Designing a minibinder against SarZ

The target is the HTH-type transcriptional regulator SarZ from Lachnospiraceae.

Target sequence: MQRRTLGKSISVLYRREQRYVNQMLKEYGLGYSDYNFLMYLSANEGCSQKEMSQAMSVDEALTVRVVRKLQKQGYIIRSKAPQNSRRYEIYLTEEGKELIPKLRSCLTSWWDQVTEGMPWEEQEVLIRGMEVLEKQSERLMEEP

Starting minibinder: GEQKRFMEYYEEYLRRNGYEMPEELKELAANAGELDDFFDLAAAALDILYALGDEALEELFLNFFEEYFENDEAFKAFFNQ

Modelled complex:
Amino acid sequence: MQRRTLGKSISVLYRREQRYVNQMLKEYGLGYSDYNFLMYLSANEGCSQKEMSQAMSVDEALTVRVVRKLQKQGYIIRSKAPQNSRRYEIYLTEEGKELIPKLRSCLTSWWDQVTEGMPWEEQEVLIRGMEVLEKQSERLMEEP
Amino acid sequence: GEQKRFMEYYEEYLRRNGYEMPEELKELAANAGELDDFFDLAAAALDILYALGDEALEELFLNFFEEYFENDEAFKAFFNQ
């Protein structure tokens, strides 16, 4: 008999991950939202703010504020495309690119610690199970 | 259209907070409808305000942007009277 529902466990894990990342990124003046935008951008340089907002399902105001903050801190730039000046595109600066491995390491360090003592066979089953849940939940949230 | 009216609301928002719209923004406001969306408009406006070096005006724009999208029907109705 489980003492917690699956949903409660996911919520607790998410909140603890958030707190860990927020604490580890304090020295950079960054938080969990900043982390998410930087990681998205690391795989999607040249995107617009609209594309970021839609892809991450984050409202307009938060998107504008995070992008502005990251620009002022020197981690990203916004520029007009040379061939299409009506579109702003977002890129990592050199400082932003140097930060990405540190951000990635922060999260992997957290999950290495959380899974310590769990046999890797069990970890593999858990990871595959979570992937199935992610795909099924996406399918159930899609509407004709 | 909607972007141009957005800049009109921002100008009034500034006035109510004791500021006047900088001349550097008036050309952007006049051509606001030529940008693809509100994100591009915000980017252009913030670049201008950043170049002016006035952090108070930058923060007022960000607060206005948040209010506009958070309470846009009531906010717009107020300014359309």
């Amino acid at each position: 008999m489980q003492r917690r529902t699956l949903g409660k466990s996911i919520s607790v894990l998410y909140r603890r991950e958030q707190r860990y990342v927020n604490q580890m990124l304090k020295e950079y003046g960054l938080g969990y939202s900043d982390y998410n935008f930087l990681m998205y951008l690391s795989a999607n340089e040249g995107c617009s703010q609209k594309e970021m907002s839609q892809a991450m399902s984050v409202d307009e105001a938060l998107t504008v504020r995070v992008v502005r903050k990251l620009q002022k801190q020197g981690y990203i730039i916004r520029s007009k495309a040379p061939q299409n000046s009506r579109r702003y595109e977002i890129y990592l600066t050199e400082e932003g690119k140097e930060l990405i491995p540190k951000l990635r390491s922060c999260l992997t360090s957290w999950w290495d610690q959380v899974t310590e003592g769990m046999p890797w066979e069990e970890q593999e089953v858990l990871i595959r199970g979570m992937e199935v849940l992610e795909k099924q939940s996406e399918r159930l949230m899609e509407e004709p | 259209g909607e972007q141009k009216r957005f800049m009109e609301y921002y100008e009034e928002y500034l006035r109510r907070n004791g500021y006047e719209m900088p001349e550097e923004l008036k050309e952007l406001a006049a051509n606001a409808g030529e940008l693809d969306d509100f994100f591009d408009l915000a980017a252009a406006a913030l670049d201008i305000l950043y170049a002016l070096g006035d952090e108070a005006l930058e923060e007022l724009f960000l607060n206005f942007f948040e209010e506009y999208f958070e309470n846009d029907e009531a906010f717009k109705a107020f300014f359309n009277q």

Every structure and binding outcome here comes from computational prediction, and none has been measured.

1. What happens when binder leucine 35 is changed to valine? Predicted affinity is about the same, and the starting design remains the parent. Either side chain at this loop position only grazes the target's Arg86, so shortening it probably gives up little.

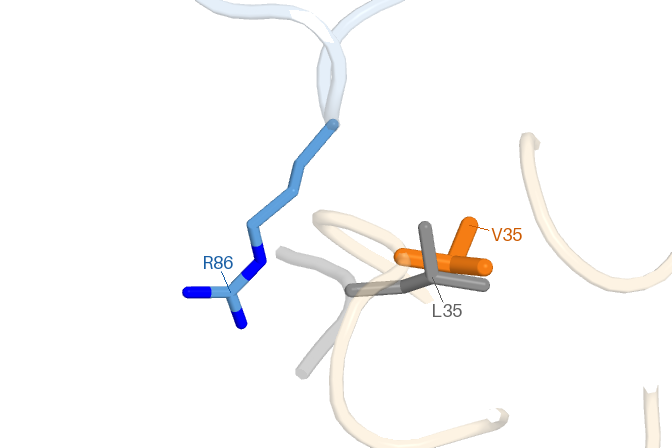
Leucine 35 to valine beside target Arg86, with the old side chain gray, the new one orange and target residues blue. Only one of the repeated predictions is pictured each time, with dashes for its possible hydrogen bonds; the text counts only contacts that most of the models share.

2. How does alanine 43 to glycine fare, in the binder's third helix? It is predicted to strengthen binding, and the candidate becomes the parent. Ala43 lies against target Arg78 and Tyr88, and its backbone hydrogen-bonds to Arg78. Glycine keeps only that bond. Removing the methyl group may let the helix settle more comfortably against the target, though the contacts alone do not explain the gain.

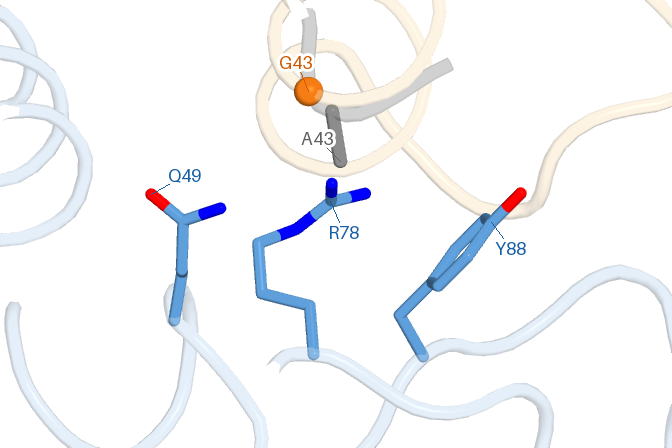
Alanine 43 to glycine, with target Gln49, Arg78 and Tyr88.

3. What comes of pairing aspartate 40 to glutamine with leucine 62 to glycine? Predicted affinity is far lower, and the candidate cannot be placed reliably on the target. In the parent, Asp40 rests against target Tyr88, and Leu62, in the fourth helix, against target Arg65. Losing a negative charge near arginines could hurt, as could replacing a large side chain with flexible glycine, but the effects cannot be separated.

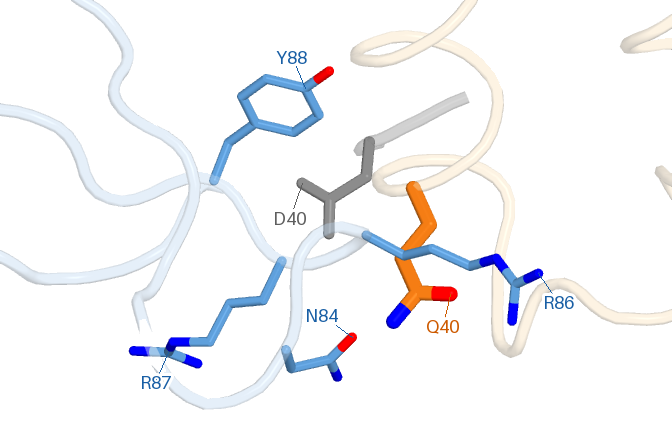
Aspartate 40 to glutamine, with target Asn84, Arg86, Arg87 and Tyr88.

4. Does phenylalanine 39 to leucine, with asparagine 63 to aspartate, change anything? The pair is predicted to be harmless but no improvement, so the parent stays. Leu39 keeps the ring's contacts with target Gln49, Glu60, Thr63 and Val64 and adds a backbone hydrogen bond to Gln49, but no longer reaches Lys50 or Ser53. Asp63 turns a hydrogen bond with target Arg65 into a salt bridge. Gains and losses may cancel.

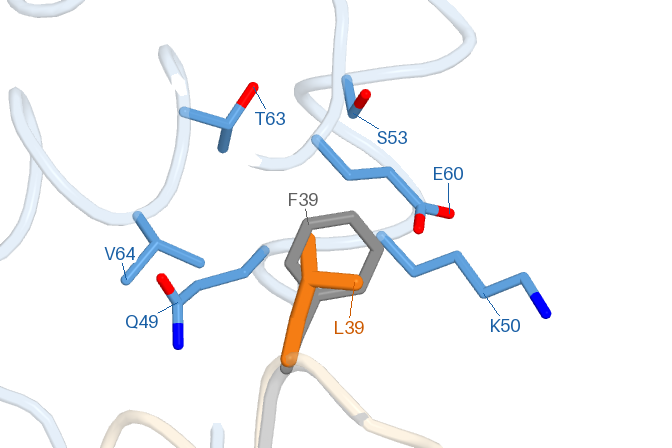
Phenylalanine 39 to leucine, with target Gln49, Lys50, Ser53, Glu60, Thr63 and Val64.

5. What about glycine 43 to glutamate together with phenylalanine 65 to histidine? These are expected to reduce affinity sharply, leaving no dependable model of the complex. Glutamate adds bulk where the binder's backbone meets target Arg78, while histidine puts a more polar ring where Phe65 covers target Glu60, Ala61 and Val64. Either could be responsible.

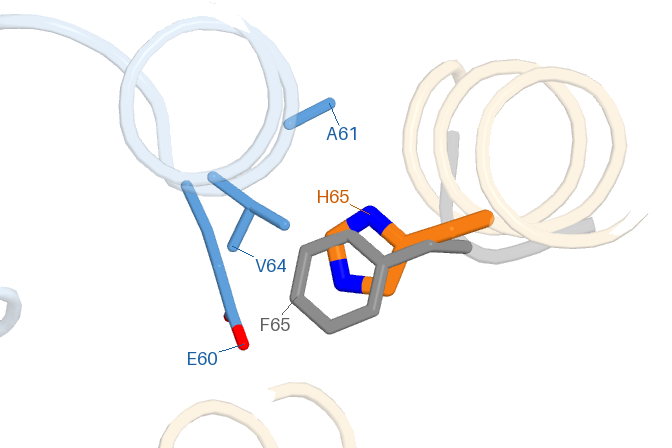
Phenylalanine 65 to histidine, with target Glu60, Ala61 and Val64.

6. How does the fourth helix take asparagine 63 to tyrosine and phenylalanine 69 to glutamate? The combination is predicted to be very harmful, and the binder's position becomes uncertain. The parent's Asn63 hydrogen-bonds to target Arg65, and its Phe69 touches target Glu60. A bulky tyrosine may disrupt the former, and a glutamate may be repelled by the latter.

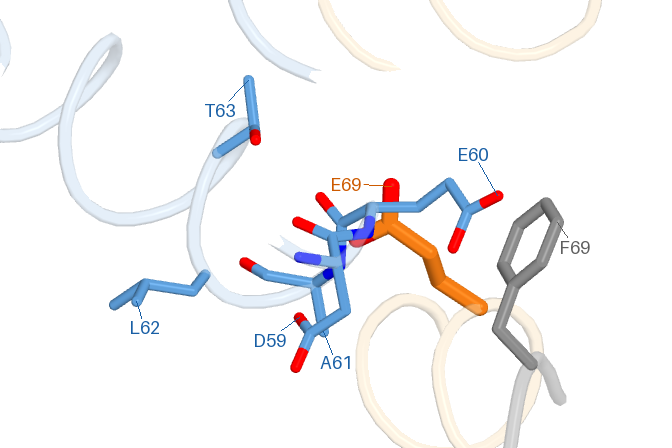
Phenylalanine 69 to glutamate, laid onto the earlier design's pose, with target Asp59, Glu60, Ala61, Leu62 and Thr63.

7. What does glutamate 58 to proline do on its own? In this parent it is predicted to weaken binding greatly, and no trustworthy binding arrangement emerges. Glu58, in the fourth helix, forms salt bridges with target Arg68 and Lys72. Proline cannot, which may matter here because the binder's Tyr50 also meets those basic residues without offering an opposite charge.

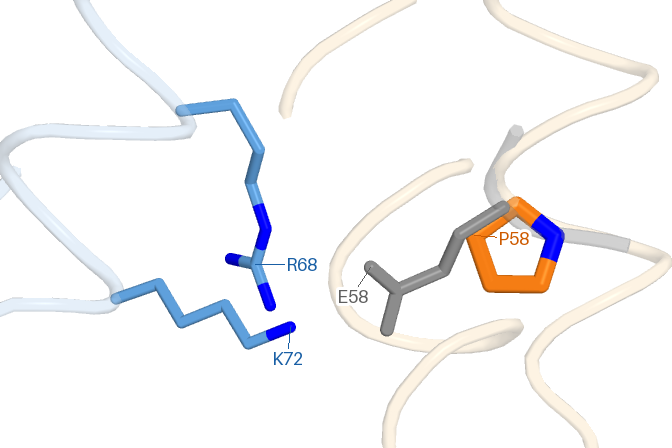
Glutamate 58 to proline, with target Arg68 and Lys72.

8. What follows from phenylalanine 39 to methionine plus tyrosine 50 to aspartate, both in the third helix? Predicted affinity is higher, and this candidate is the new parent. Flexible Met39 reaches everything the ring did (target Gln49, Lys50, Ser53, Glu60, Thr63 and Val64) and adds a backbone hydrogen bond to Gln49. Asp50 trades tyrosine's contact with target Arg68 and Lys72 for a salt bridge to Lys72. Elsewhere, binder Leu35 gains contact with target Tyr88, while binder Glu34 loses its backbone bond to target Arg86. Neither substitution can take the credit alone.

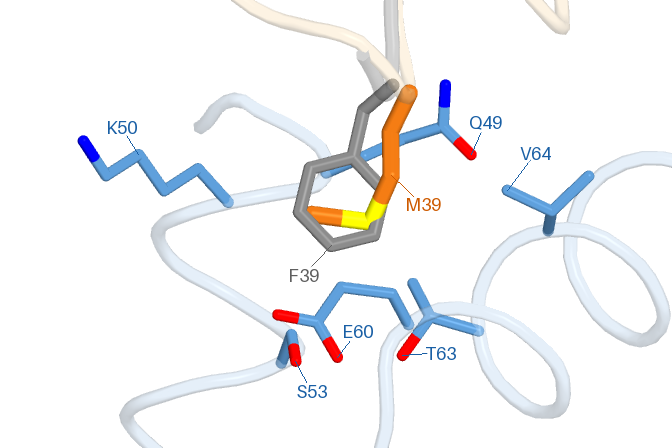
Phenylalanine 39 to methionine, with target Gln49, Lys50, Ser53, Glu60, Thr63 and Val64.

9. How is leucine 35 to alanine received? It is expected to reduce affinity. In this parent, Leu35 leans on target Arg86 and Tyr88, whereas Ala35 offers only a backbone hydrogen bond to Arg86, and neighboring binder Asp36 loses its salt bridge to that arginine. Valine was tolerated when this position made little contact, but the loop now seems to benefit from a sizable nonpolar side chain.

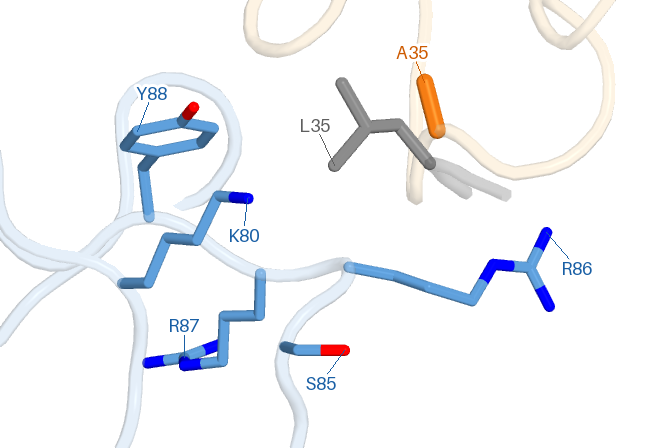
Leucine 35 to alanine, with target Lys80, Ser85, Arg86, Arg87 and Tyr88.

10. What is the effect of glutamate 34 to arginine with glutamate 66 to glutamine? Predicted affinity hardly moves, and the parent is retained. Residue 34, in the second helix, only brushes target Ser85 and Arg86 with either charge, and Gln66 touches target Ala61 as Glu66 does. Neither acid appears essential.

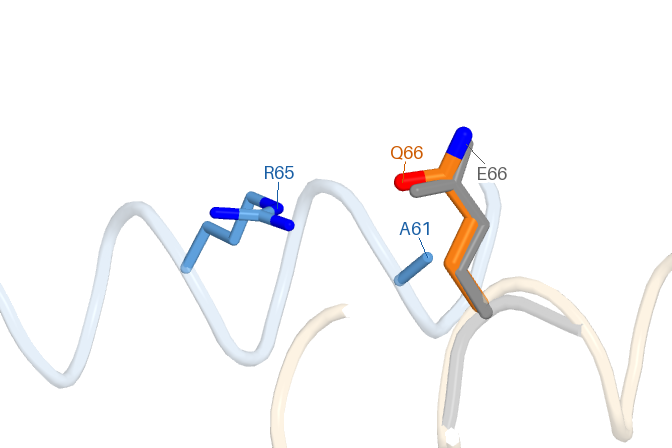
Glutamate 66 to glutamine, with target Ala61 and Arg65.

11. And glutamate 34 to phenylalanine? This is predicted to weaken binding. Residue 34 goes from skimming target Ser85 and Arg86 to a backbone hydrogen bond with Arg86, but the ring finds no surface to lie on, and binder Asp40 loses touch with target Arg87. These small shifts do not clearly account for the decline.

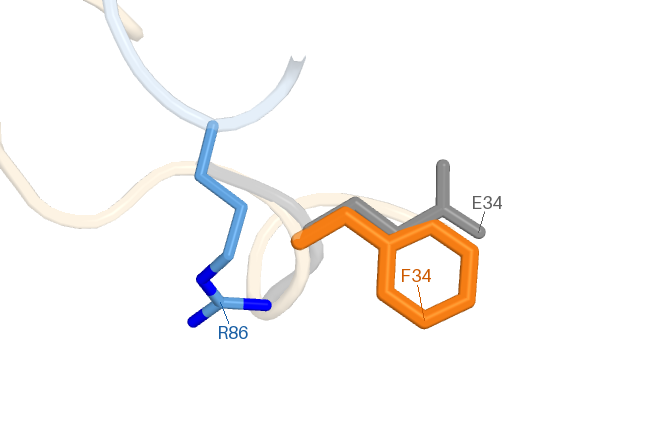
Glutamate 34 to phenylalanine, with target Arg86.

12. What if glutamate 34 to arginine is combined with methionine 39 to tyrosine? Predicted affinity is lower. Arg34 makes a backbone hydrogen bond to target Arg86, while binder Leu35 slips off that residue. Tyr39 gains a hydrogen bond to target Ser53 but loses methionine's contact with Val64. Since Arg34 was tolerated in candidate 10, tyrosine is the likelier cause, perhaps because its rigid ring fits less well.

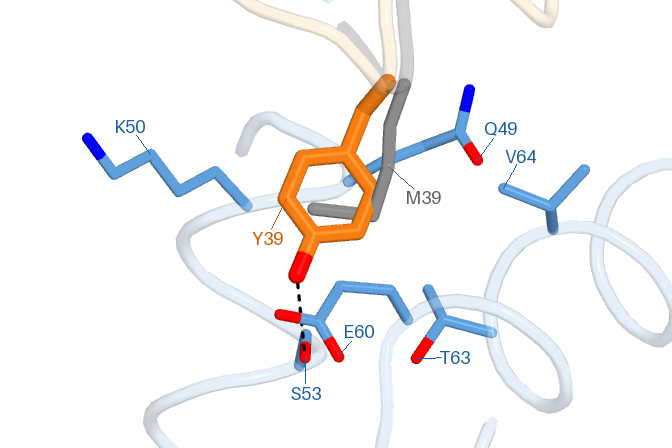
Methionine 39 to tyrosine, with target Gln49, Lys50, Ser53, Glu60, Thr63 and Val64.

13. How do alanine 44 to glutamine and phenylalanine 65 to alanine work out? Together they are predicted to be harmful. Ala44, in the third helix, scarcely reaches target Arg78 and Tyr88, whereas Gln44 rests on Tyr88 and hydrogen-bonds to it. Ala65, however, keeps none of the ring's contact with target Glu60, Ala61 and Val64. Binder Phe69 picks up Glu60 and Ala61, but the lost nonpolar coverage probably outweighs the gains.

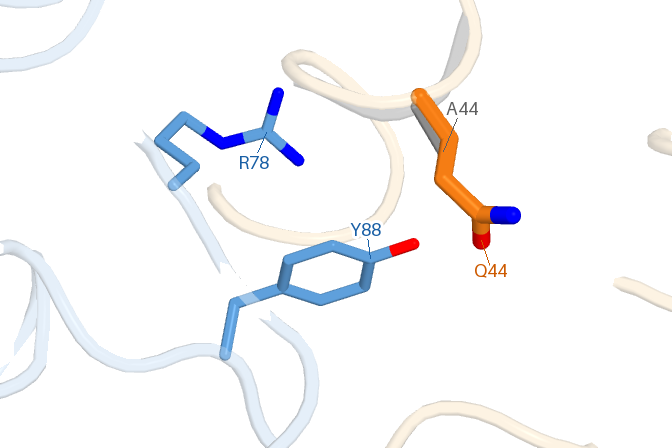
Alanine 44 to glutamine, with target Arg78 and Tyr88.

14. Does glutamate 66 to tyrosine make a difference? The substitution is predicted to be neutral and is not carried forward. Tyrosine meets target Ala61 just as glutamate does, and a new contact between binder Glu70 and target Asp59 brings no evident benefit. Position 66 looks permissive.

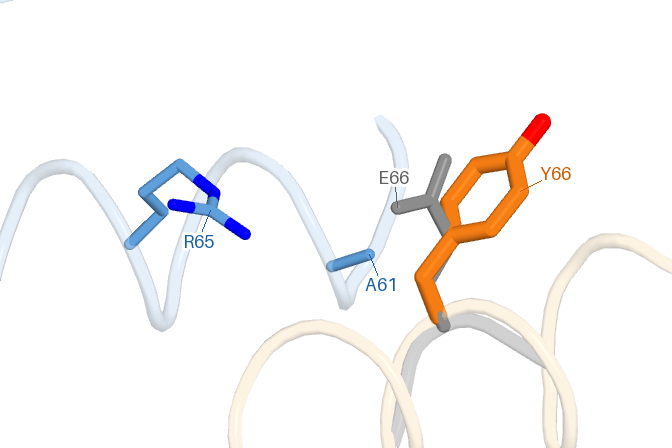
Glutamate 66 to tyrosine, with target Ala61 and Arg65.

15. What results from glycine 43 to methionine alongside glutamate 66 to aspartate? The pair is expected to reduce affinity. Met43 presses against target Val67, Arg68 and Arg78, but the backbone hydrogen bonds that Gly43 makes to those arginines disappear, as does binder Asp47's salt bridge to Arg68. Asp66 trades contact with target Ala61 for a salt bridge to Arg65. Given the tolerance at position 66, crowding at 43 is the more plausible explanation.

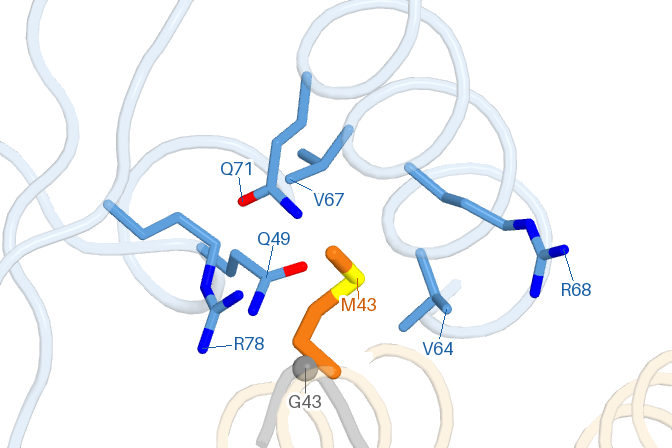
Glycine 43 to methionine, with target Gln49, Val64, Val67, Arg68, Gln71 and Arg78.

16. Where do glutamate 34 to valine and glutamate 58 to aspartate lead? Predicted affinity is essentially unchanged, so the parent stands. Val34 adds a backbone hydrogen bond to target Arg86. The shorter acid at 58 switches its salt bridge from target Lys72 to Arg68, while binder Asp47 gives up its own bridge to Arg68. The charge pairs seem merely to be reshuffled.

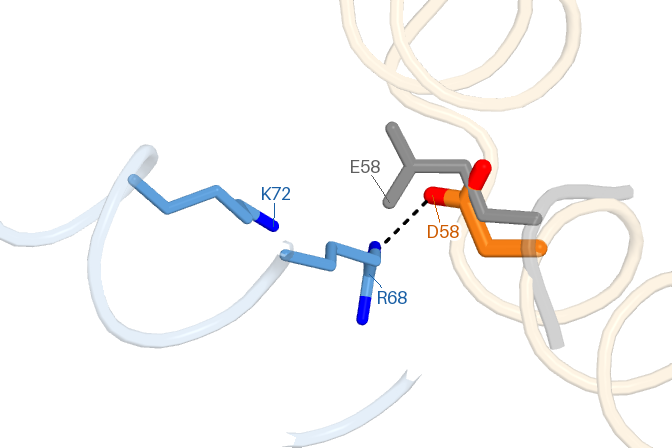
Glutamate 58 to aspartate, with target Arg68 and Lys72.

17. How does the binder respond to aspartate 36 to glutamate with methionine 39 to phenylalanine? These are predicted to weaken binding. The longer Glu36 moves the loop's salt bridge from target Arg86 to Arg87 and hydrogen-bonds to Asn84, while binder Leu35 loses its side-chain contacts with target Arg86 and Tyr88. Phe39 covers the same surface as methionine but lacks the backbone bond to target Gln49. Either the loop rearrangement or the restored ring may be the cost.

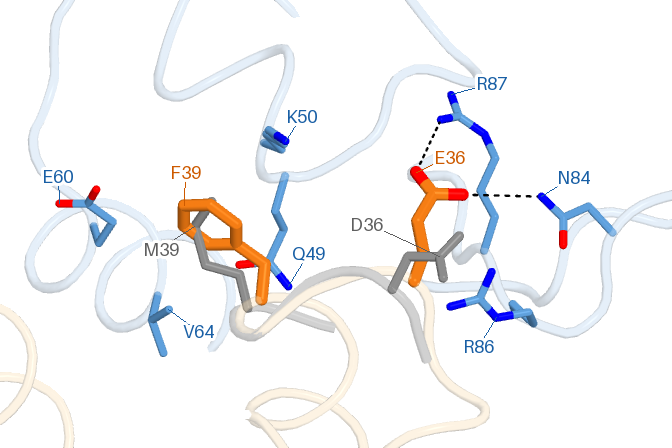
Methionine 39 to phenylalanine and aspartate 36 to glutamate, with target Gln49, Lys50, Glu60, Val64, Asn84, Arg86 and Arg87.

18. What happens with alanine 44 to aspartate plus glutamate 58 to proline? They are expected to enhance affinity, and the candidate replaces the parent. Where alanine hardly made contact, Asp44 forms a salt bridge with target Arg78 and both rests on and hydrogen-bonds to Tyr88. Pro58 gives up the salt bridge to target Lys72 and only grazes Arg68. The same proline was predicted to be very harmful in candidate 7, but binder Asp50 now pairs with those basic residues and may make Glu58 dispensable. Asp44 looks like the source of the gain, although it is never tested alone.

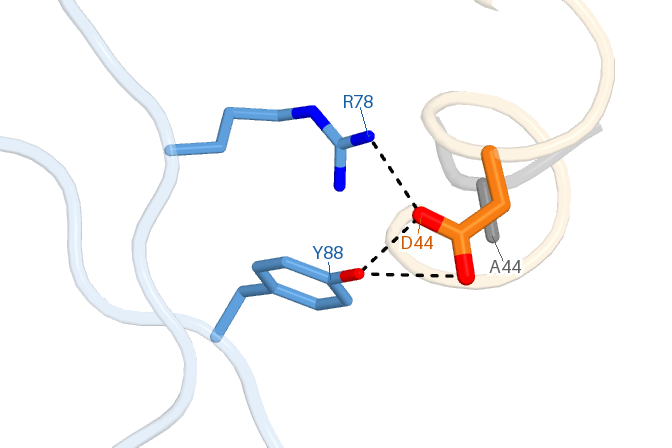
Alanine 44 to aspartate, with target Arg78 and Tyr88.

Candidate 18 is the best design overall, with a confidently modelled interface and far higher predicted affinity than the start. It carries phenylalanine 39 to methionine, alanine 43 to glycine, alanine 44 to aspartate, tyrosine 50 to aspartate and glutamate 58 to proline.

Final minibinder: GEQKRFMEYYEEYLRRNGYEMPEELKELAANAGELDDFMDLAGDALDILDALGDEALPELFLNFFEEYFENDEAFKAFFNQ

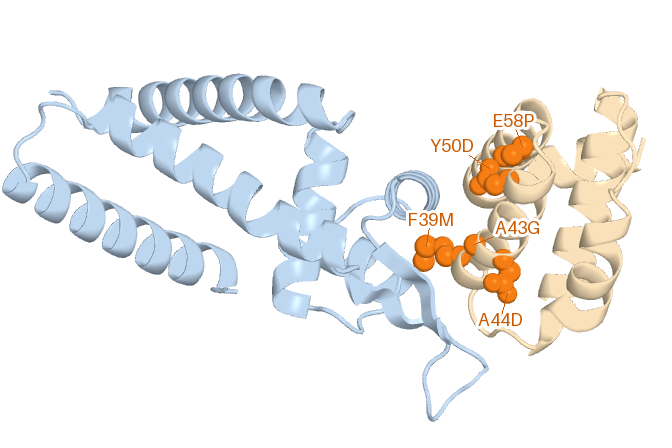
The whole final complex, with the target pale blue, the binder pale orange and side chains that differ from the start as orange spheres.

What does SarZ want from a binder? The predictions favor acidic side chains facing its basic surface: binder Asp36 at target Arg86, Asp44 and Asp47 at Arg78, Asp50 at Arg68 and Lys72, and Glu59 at Arg65, supported by polar Asn63. They also favor nonpolar coverage, with flexible Met39 and aromatic Phe65 around target Val64, Leu35 against Arg86 and Tyr88, and Leu46 and Leu62 along Arg68. Glycine suits binder position 43, where the backbone itself bonds to target Arg78.

The predictions disfavor bulk at binder position 43, trimming Leu35 to alanine, a phenylalanine at 34, and removing the acid at 58 with no other acid nearby to take its role. Paired substitutions also suggest avoiding a return to an aromatic ring at 39, the loss of Phe65, or glycine at 62, though these are less certain. Position 66 accepts varied side chains with little predicted change.